The target was an Asp23/Gls24 family envelope stress response protein from Bacillota, and the site was a patch of helices and adjoining loops.

Target sequence: MLNKNKFKNGSVKISNDIVNKIAGTSALEVEGVSALIGTMGEKITNPKKGVMKATEVEIGRDYVIVSINLVLDSESKIPETTKSVQNKVKSDIENMTGLSVSQVNINVVGIDYN

Starting nanobody (VHH): QVQLVESGGGLVQAGDSLRLSCAASGRTSSVNTVAWFRQAPGKEREFVAAIILMFGDTYYADSVRGRFTISKDNAKNTVNLRMNSLKSEDTAIYYCAAALKIPLYEEPEESDFDYWGQGTQVTVSS

On the target, I14, I18, I22, M96 and L99 offered hydrophobic surface, while K8 and K21 supplied positive charge. The nanobody met them mainly through CDR2 and CDR3. All structures and outcomes here were computed, and none was checked by experiment.

The first design replaced D with Y at position 57 of the binder, in CDR2, and was predicted to destabilize the complex relative to the starting incumbent. D57 had formed a salt bridge with target K21, whereas tyrosine found no lasting partner. Binder F55 and I102 gained some packing and Y105 lost some, but the missing charge pair was the likeliest cause.

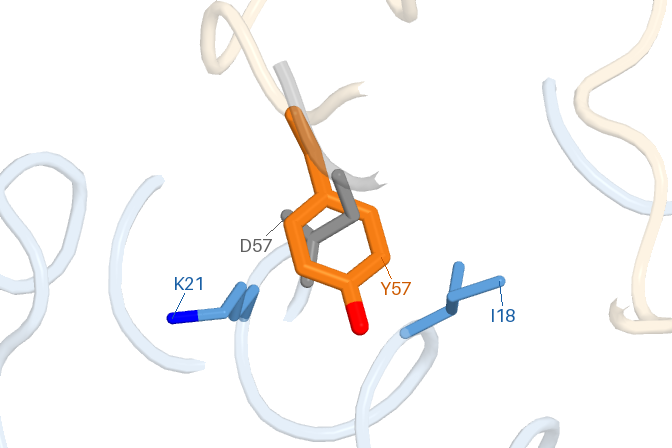
D to Y at position 57, with the old side chain gray, the new one orange and target I18 and K21 blue. Dashes in these pictures mark polar contacts in a single prediction; the text goes by what most predictions agree on, which may be fewer bonds.

Combining F to W at position 55, D to F at position 57 and L to E at position 104 was expected to reduce affinity sharply. The original residues had rested against target K21 and I22, paired with K21 and contacted L99, respectively. No reliable binding pose emerged, and the damage could not be assigned to any one replacement.

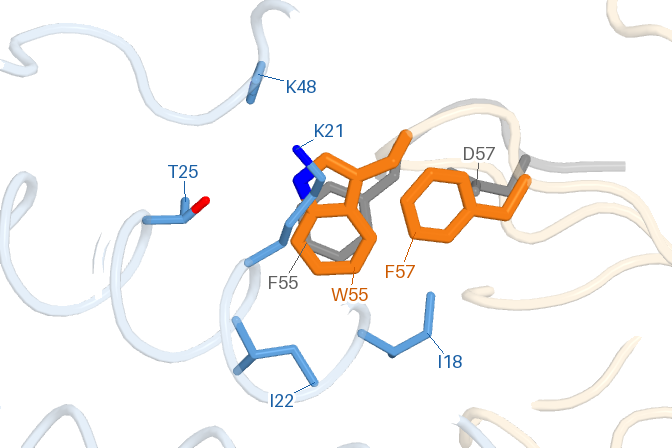
F to W at position 55 and D to F at position 57, with target I18, K21, I22, T25 and K48.

L to A at position 104, in CDR3, was predicted to destabilize the complex. Leucine had packed against target L99, while alanine only grazed V12, K13 and I14. Binder Y105 also lost its packing with target F7 and K8, and binder E109 its salt bridge to K8, suggesting that leucine's bulk helped seat the loop.

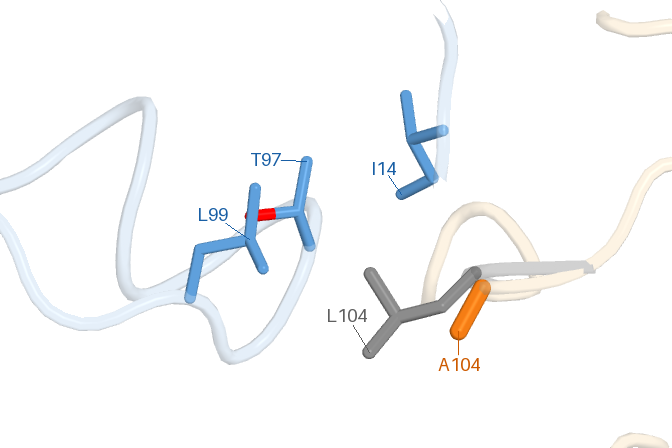
L to A at position 104, beside target I14, T97 and L99.

A large loss of affinity was expected from F to P at position 55. The phenyl ring had lain against target K21 and I22, and the variant could not be placed with confidence. Proline probably removed that cover and may also have distorted the CDR2 backbone.

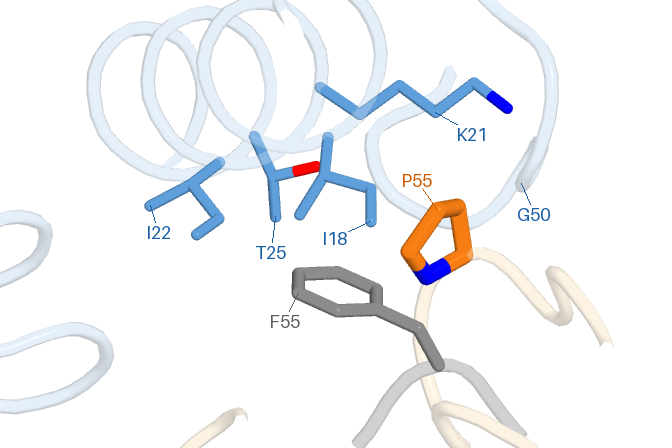
F to P at position 55, near target I18, K21, I22 and T25.

The next design joined N to W at position 32, K to H at position 101 and L to Q at position 104, and was predicted to destabilize the complex severely. Binder N32 had only brushed target M96, but K101 had hydrogen-bonded to the target's N95 backbone and lain along M96, T97 and G98, and L104 had met target L99. Without a dependable pose, the individual effects remained unresolved.

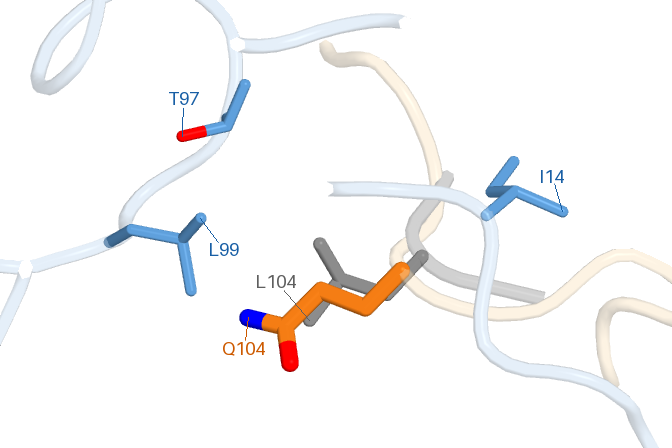
L to Q at position 104, with target I14, T97 and L99.

N to L at position 32, in CDR1, was expected to enhance affinity. Where asparagine had scarcely reached target M96, leucine packed against it. A nonpolar side chain of similar size plausibly suited the methionine better than an amide, which is costly to remove from water. This design became the incumbent, and L32 was carried forward.

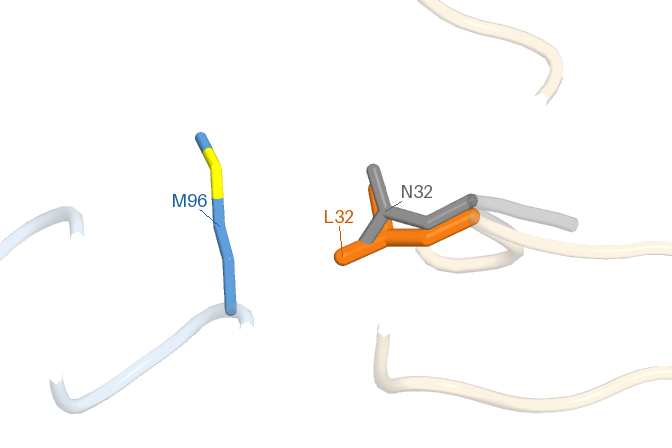
N to L at position 32, next to target M96.

Against this incumbent, F to I at position 55 was predicted to destabilize the complex greatly. No trustworthy pose remained to show what became of the packing on target K21 and I22. Hydrophobicity alone seemed insufficient, perhaps because branched isoleucine lacked the ring's reach and flat face.

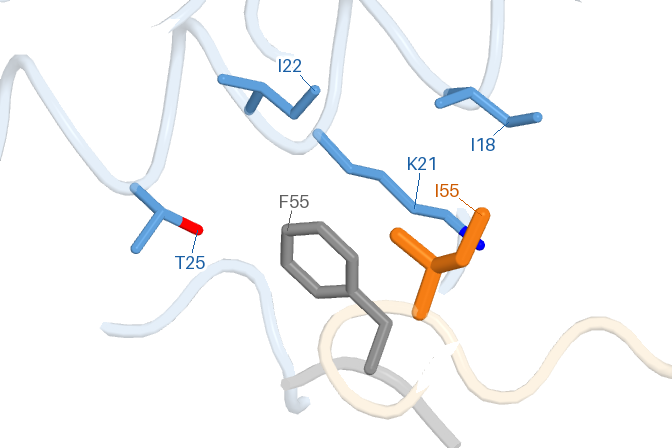
F to I at position 55, with target I18, K21, I22 and T25.

P to Q at position 108 left predicted affinity essentially unchanged. Neither residue made steady contact with the target. Binder F55 picked up packing against target K48 without evident benefit, and the incumbent stayed.

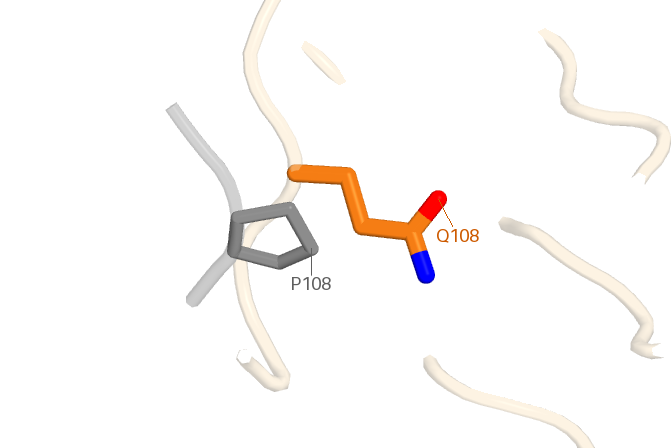
P to Q at position 108, with no target residue near enough to draw.

Together, F to V at position 55, Y to M at position 59 and L to H at position 104 were expected to reduce affinity steeply. In the incumbent, F55 had covered target K21 and I22, Y59 had touched target I14, and L104 had contacted target L99 while its backbone bonded to S15. The variant had no credible pose. Disturbed hydrophobic packing was a reasonable explanation, though no replacement was isolated.

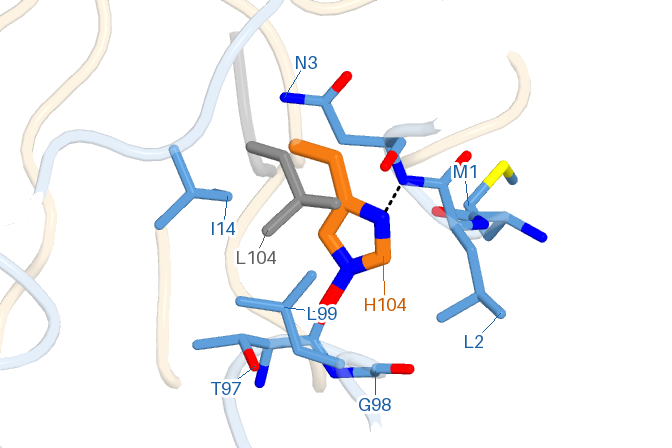
L to H at position 104, among target residues including I14, T97, G98 and L99.

Y to E at position 105 was predicted neither to stabilize nor to destabilize the complex appreciably. Tyrosine had hydrogen-bonded to the backbone of target K6 and leaned on K6 and S11. Glutamate bonded to the target's F7 backbone instead, and binder L104 lost its bond to target S15. The exchange appeared roughly even and was not kept.

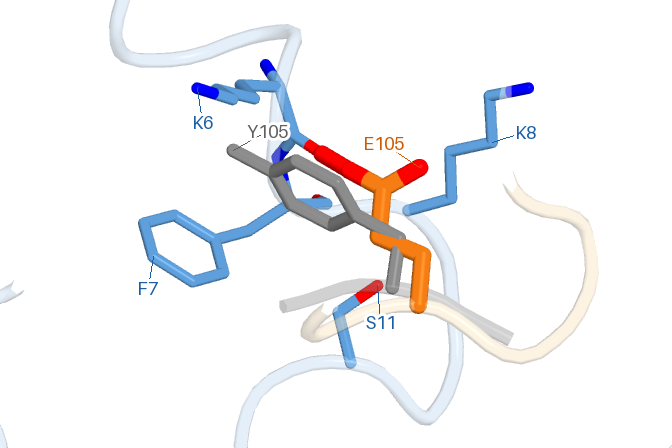
Y to E at position 105, near target K6, F7, K8 and S11.

With Y to F at position 105, expected affinity again held level. Removing the hydroxyl ended the bond to target K6, and the ring settled against target N5 and K8. This edge of the site seemed to accept several arrangements, and the incumbent retained tyrosine.

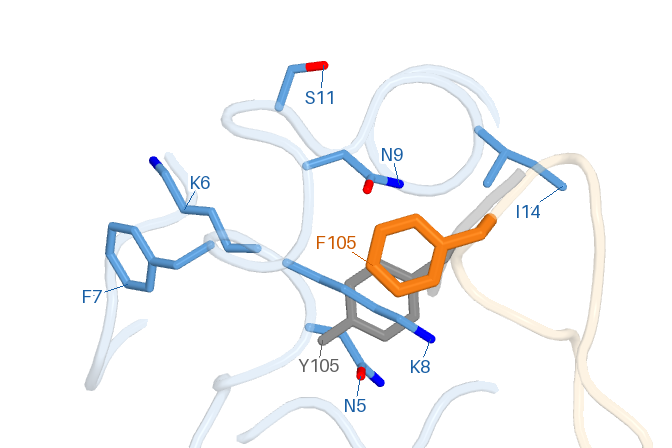
Y to F at position 105, with target residues including N5, K6, K8 and S11.

I to W at position 102 was predicted to destabilize the complex heavily. Isoleucine had packed against target I18 and shared a backbone hydrogen bond with M96. Tryptophan yielded no convincing pose, possibly because its double ring was too large for the space between them.

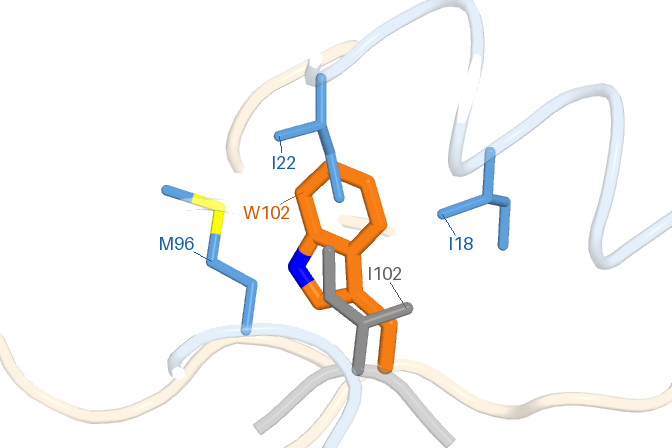
I to W at position 102, beside target I18, I22 and M96.

The design with I to F at position 102 was expected to reduce affinity. Phenylalanine preserved both the backbone bond and the contact with target I18, and added packing against I22 and M96. The contacts therefore did not explain the loss, although a rigid ring may have fitted with strain.

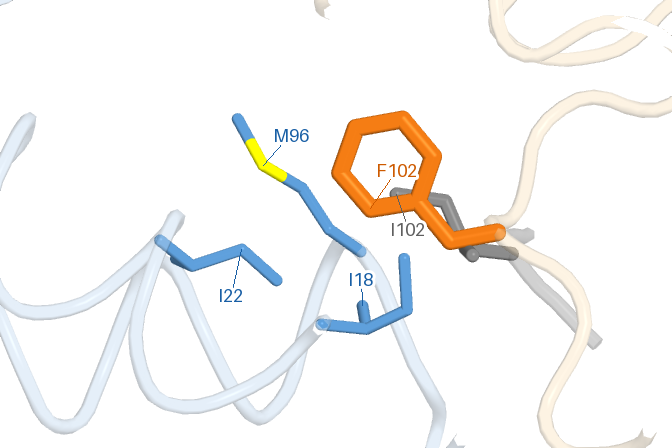
I to F at position 102, beside target I18, I22 and M96.

Replacing K with W at position 101 was predicted to destabilize the complex. Lysine had bonded to the backbone of target N95 and run alongside M96 and G98, whereas tryptophan contacted target L2, K4 and T97. The pose moved and binder L104 lost its bond to target S15, so the bulky ring may have pushed CDR3 into a poorer position.

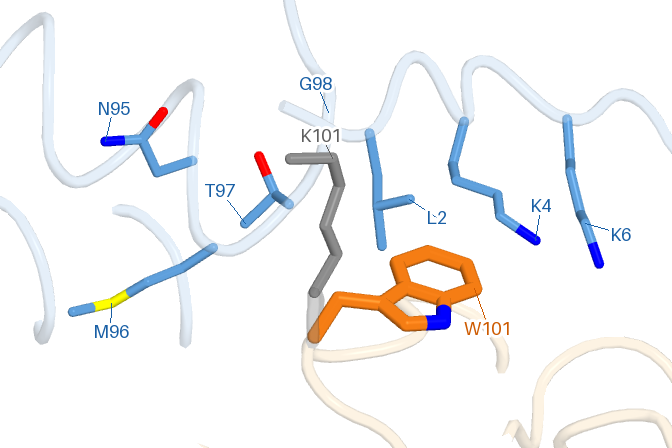
K to W at position 101, with target residues including L2, K4, N95, M96 and T97.

A design carrying F to Y at position 55, I to W at position 102 and E to T at position 106 was expected to reduce affinity greatly. The old residues had packed against target K21 and I22, I18, and I14, respectively, and no reliable new pose was found. W102 had been very damaging alone and could have sufficed here, leaving the other replacements unjudged.

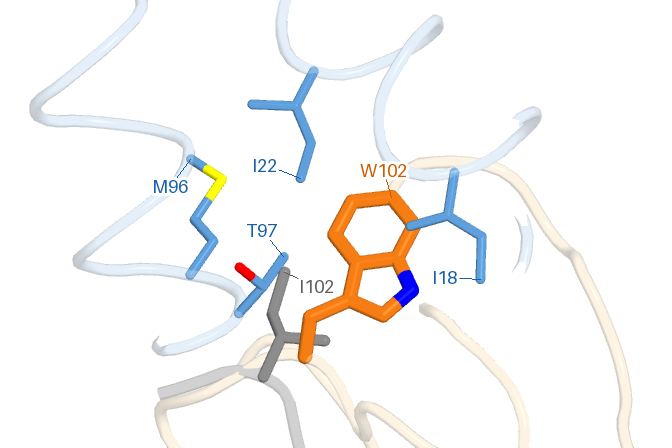
I to W at position 102, with target I18, I22, M96 and T97.

The combination of I to M at position 102, P to Q at position 108 and S to E at position 111 was predicted to stabilize the complex greatly. Methionine kept the contact with target I18 and the backbone bond to M96, and also packed against M96. Positions 108 and 111 had no steady target contact before or after.

The pose shifted as well. Binder K101 gained packing on target T97, P103 met target I14, and L104 formed a backbone-to-backbone bond with I14. In exchange, binder I52 left target I18, and the bonds from K101 to target N95 and from L104 to target S15 were lost in this comparison. Flexible methionine may have let CDR3 settle more closely, and Q108 alone had been neutral, but neither M102 nor E111 was tried separately. All three replacements were kept.

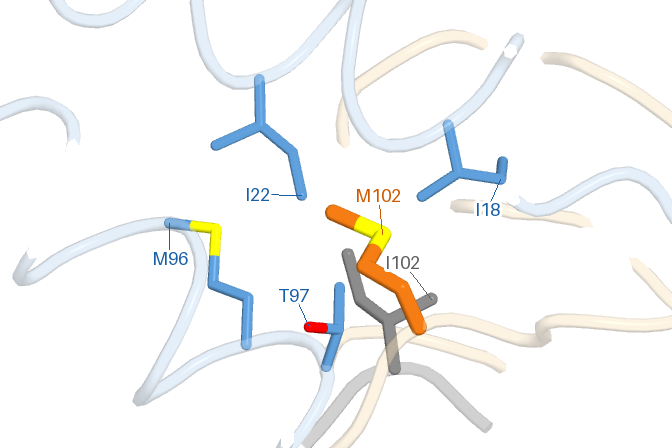
I to M at position 102, with target I18, I22, M96 and T97.

That design, carrying L32, M102, Q108 and E111, was the best overall. It had a confidently modelled interface and was expected to enhance affinity greatly over the start.

Final sequence: QVQLVESGGGLVQAGDSLRLSCAASGRTSSVLTVAWFRQAPGKEREFVAAIILMFGDTYYADSVRGRFTISKDNAKNTVNLRMNSLKSEDTAIYYCAAALKMPLYEEQEEEDFDYWGQGTQVTVSS

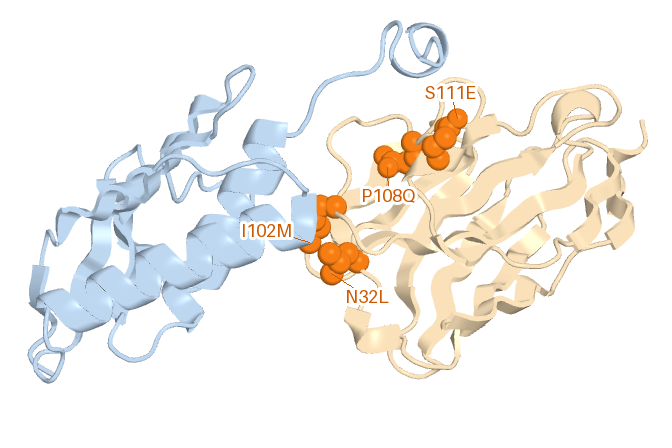
The whole final complex, with the target pale blue, the binder pale orange and side chains differing from the start as orange spheres.

Overall, the predictions favored nonpolar side chains of moderate size around target M96 and I18: leucine at binder position 32, the existing M54, and methionine at 102, the last supported only alongside Q108 and E111. They favored phenylalanine at 55 over target K21 and I22, an acidic residue at 57 to pair with K21, lysine at 101 along target M96 and T97, and leucine at 104 against target L99. In the final model, backbone hydrogen bonds from binder L104, E106 and E107 also held CDR3 along target S11 to S15. Binder positions 105 and 108 tolerated the replacements tried. The predictions disfavored aromatic bulk at 102, tryptophan at 101, shrinking L104, giving up the salt bridge at 57 and, especially, exchanging the ring at 55 for proline or isoleucine.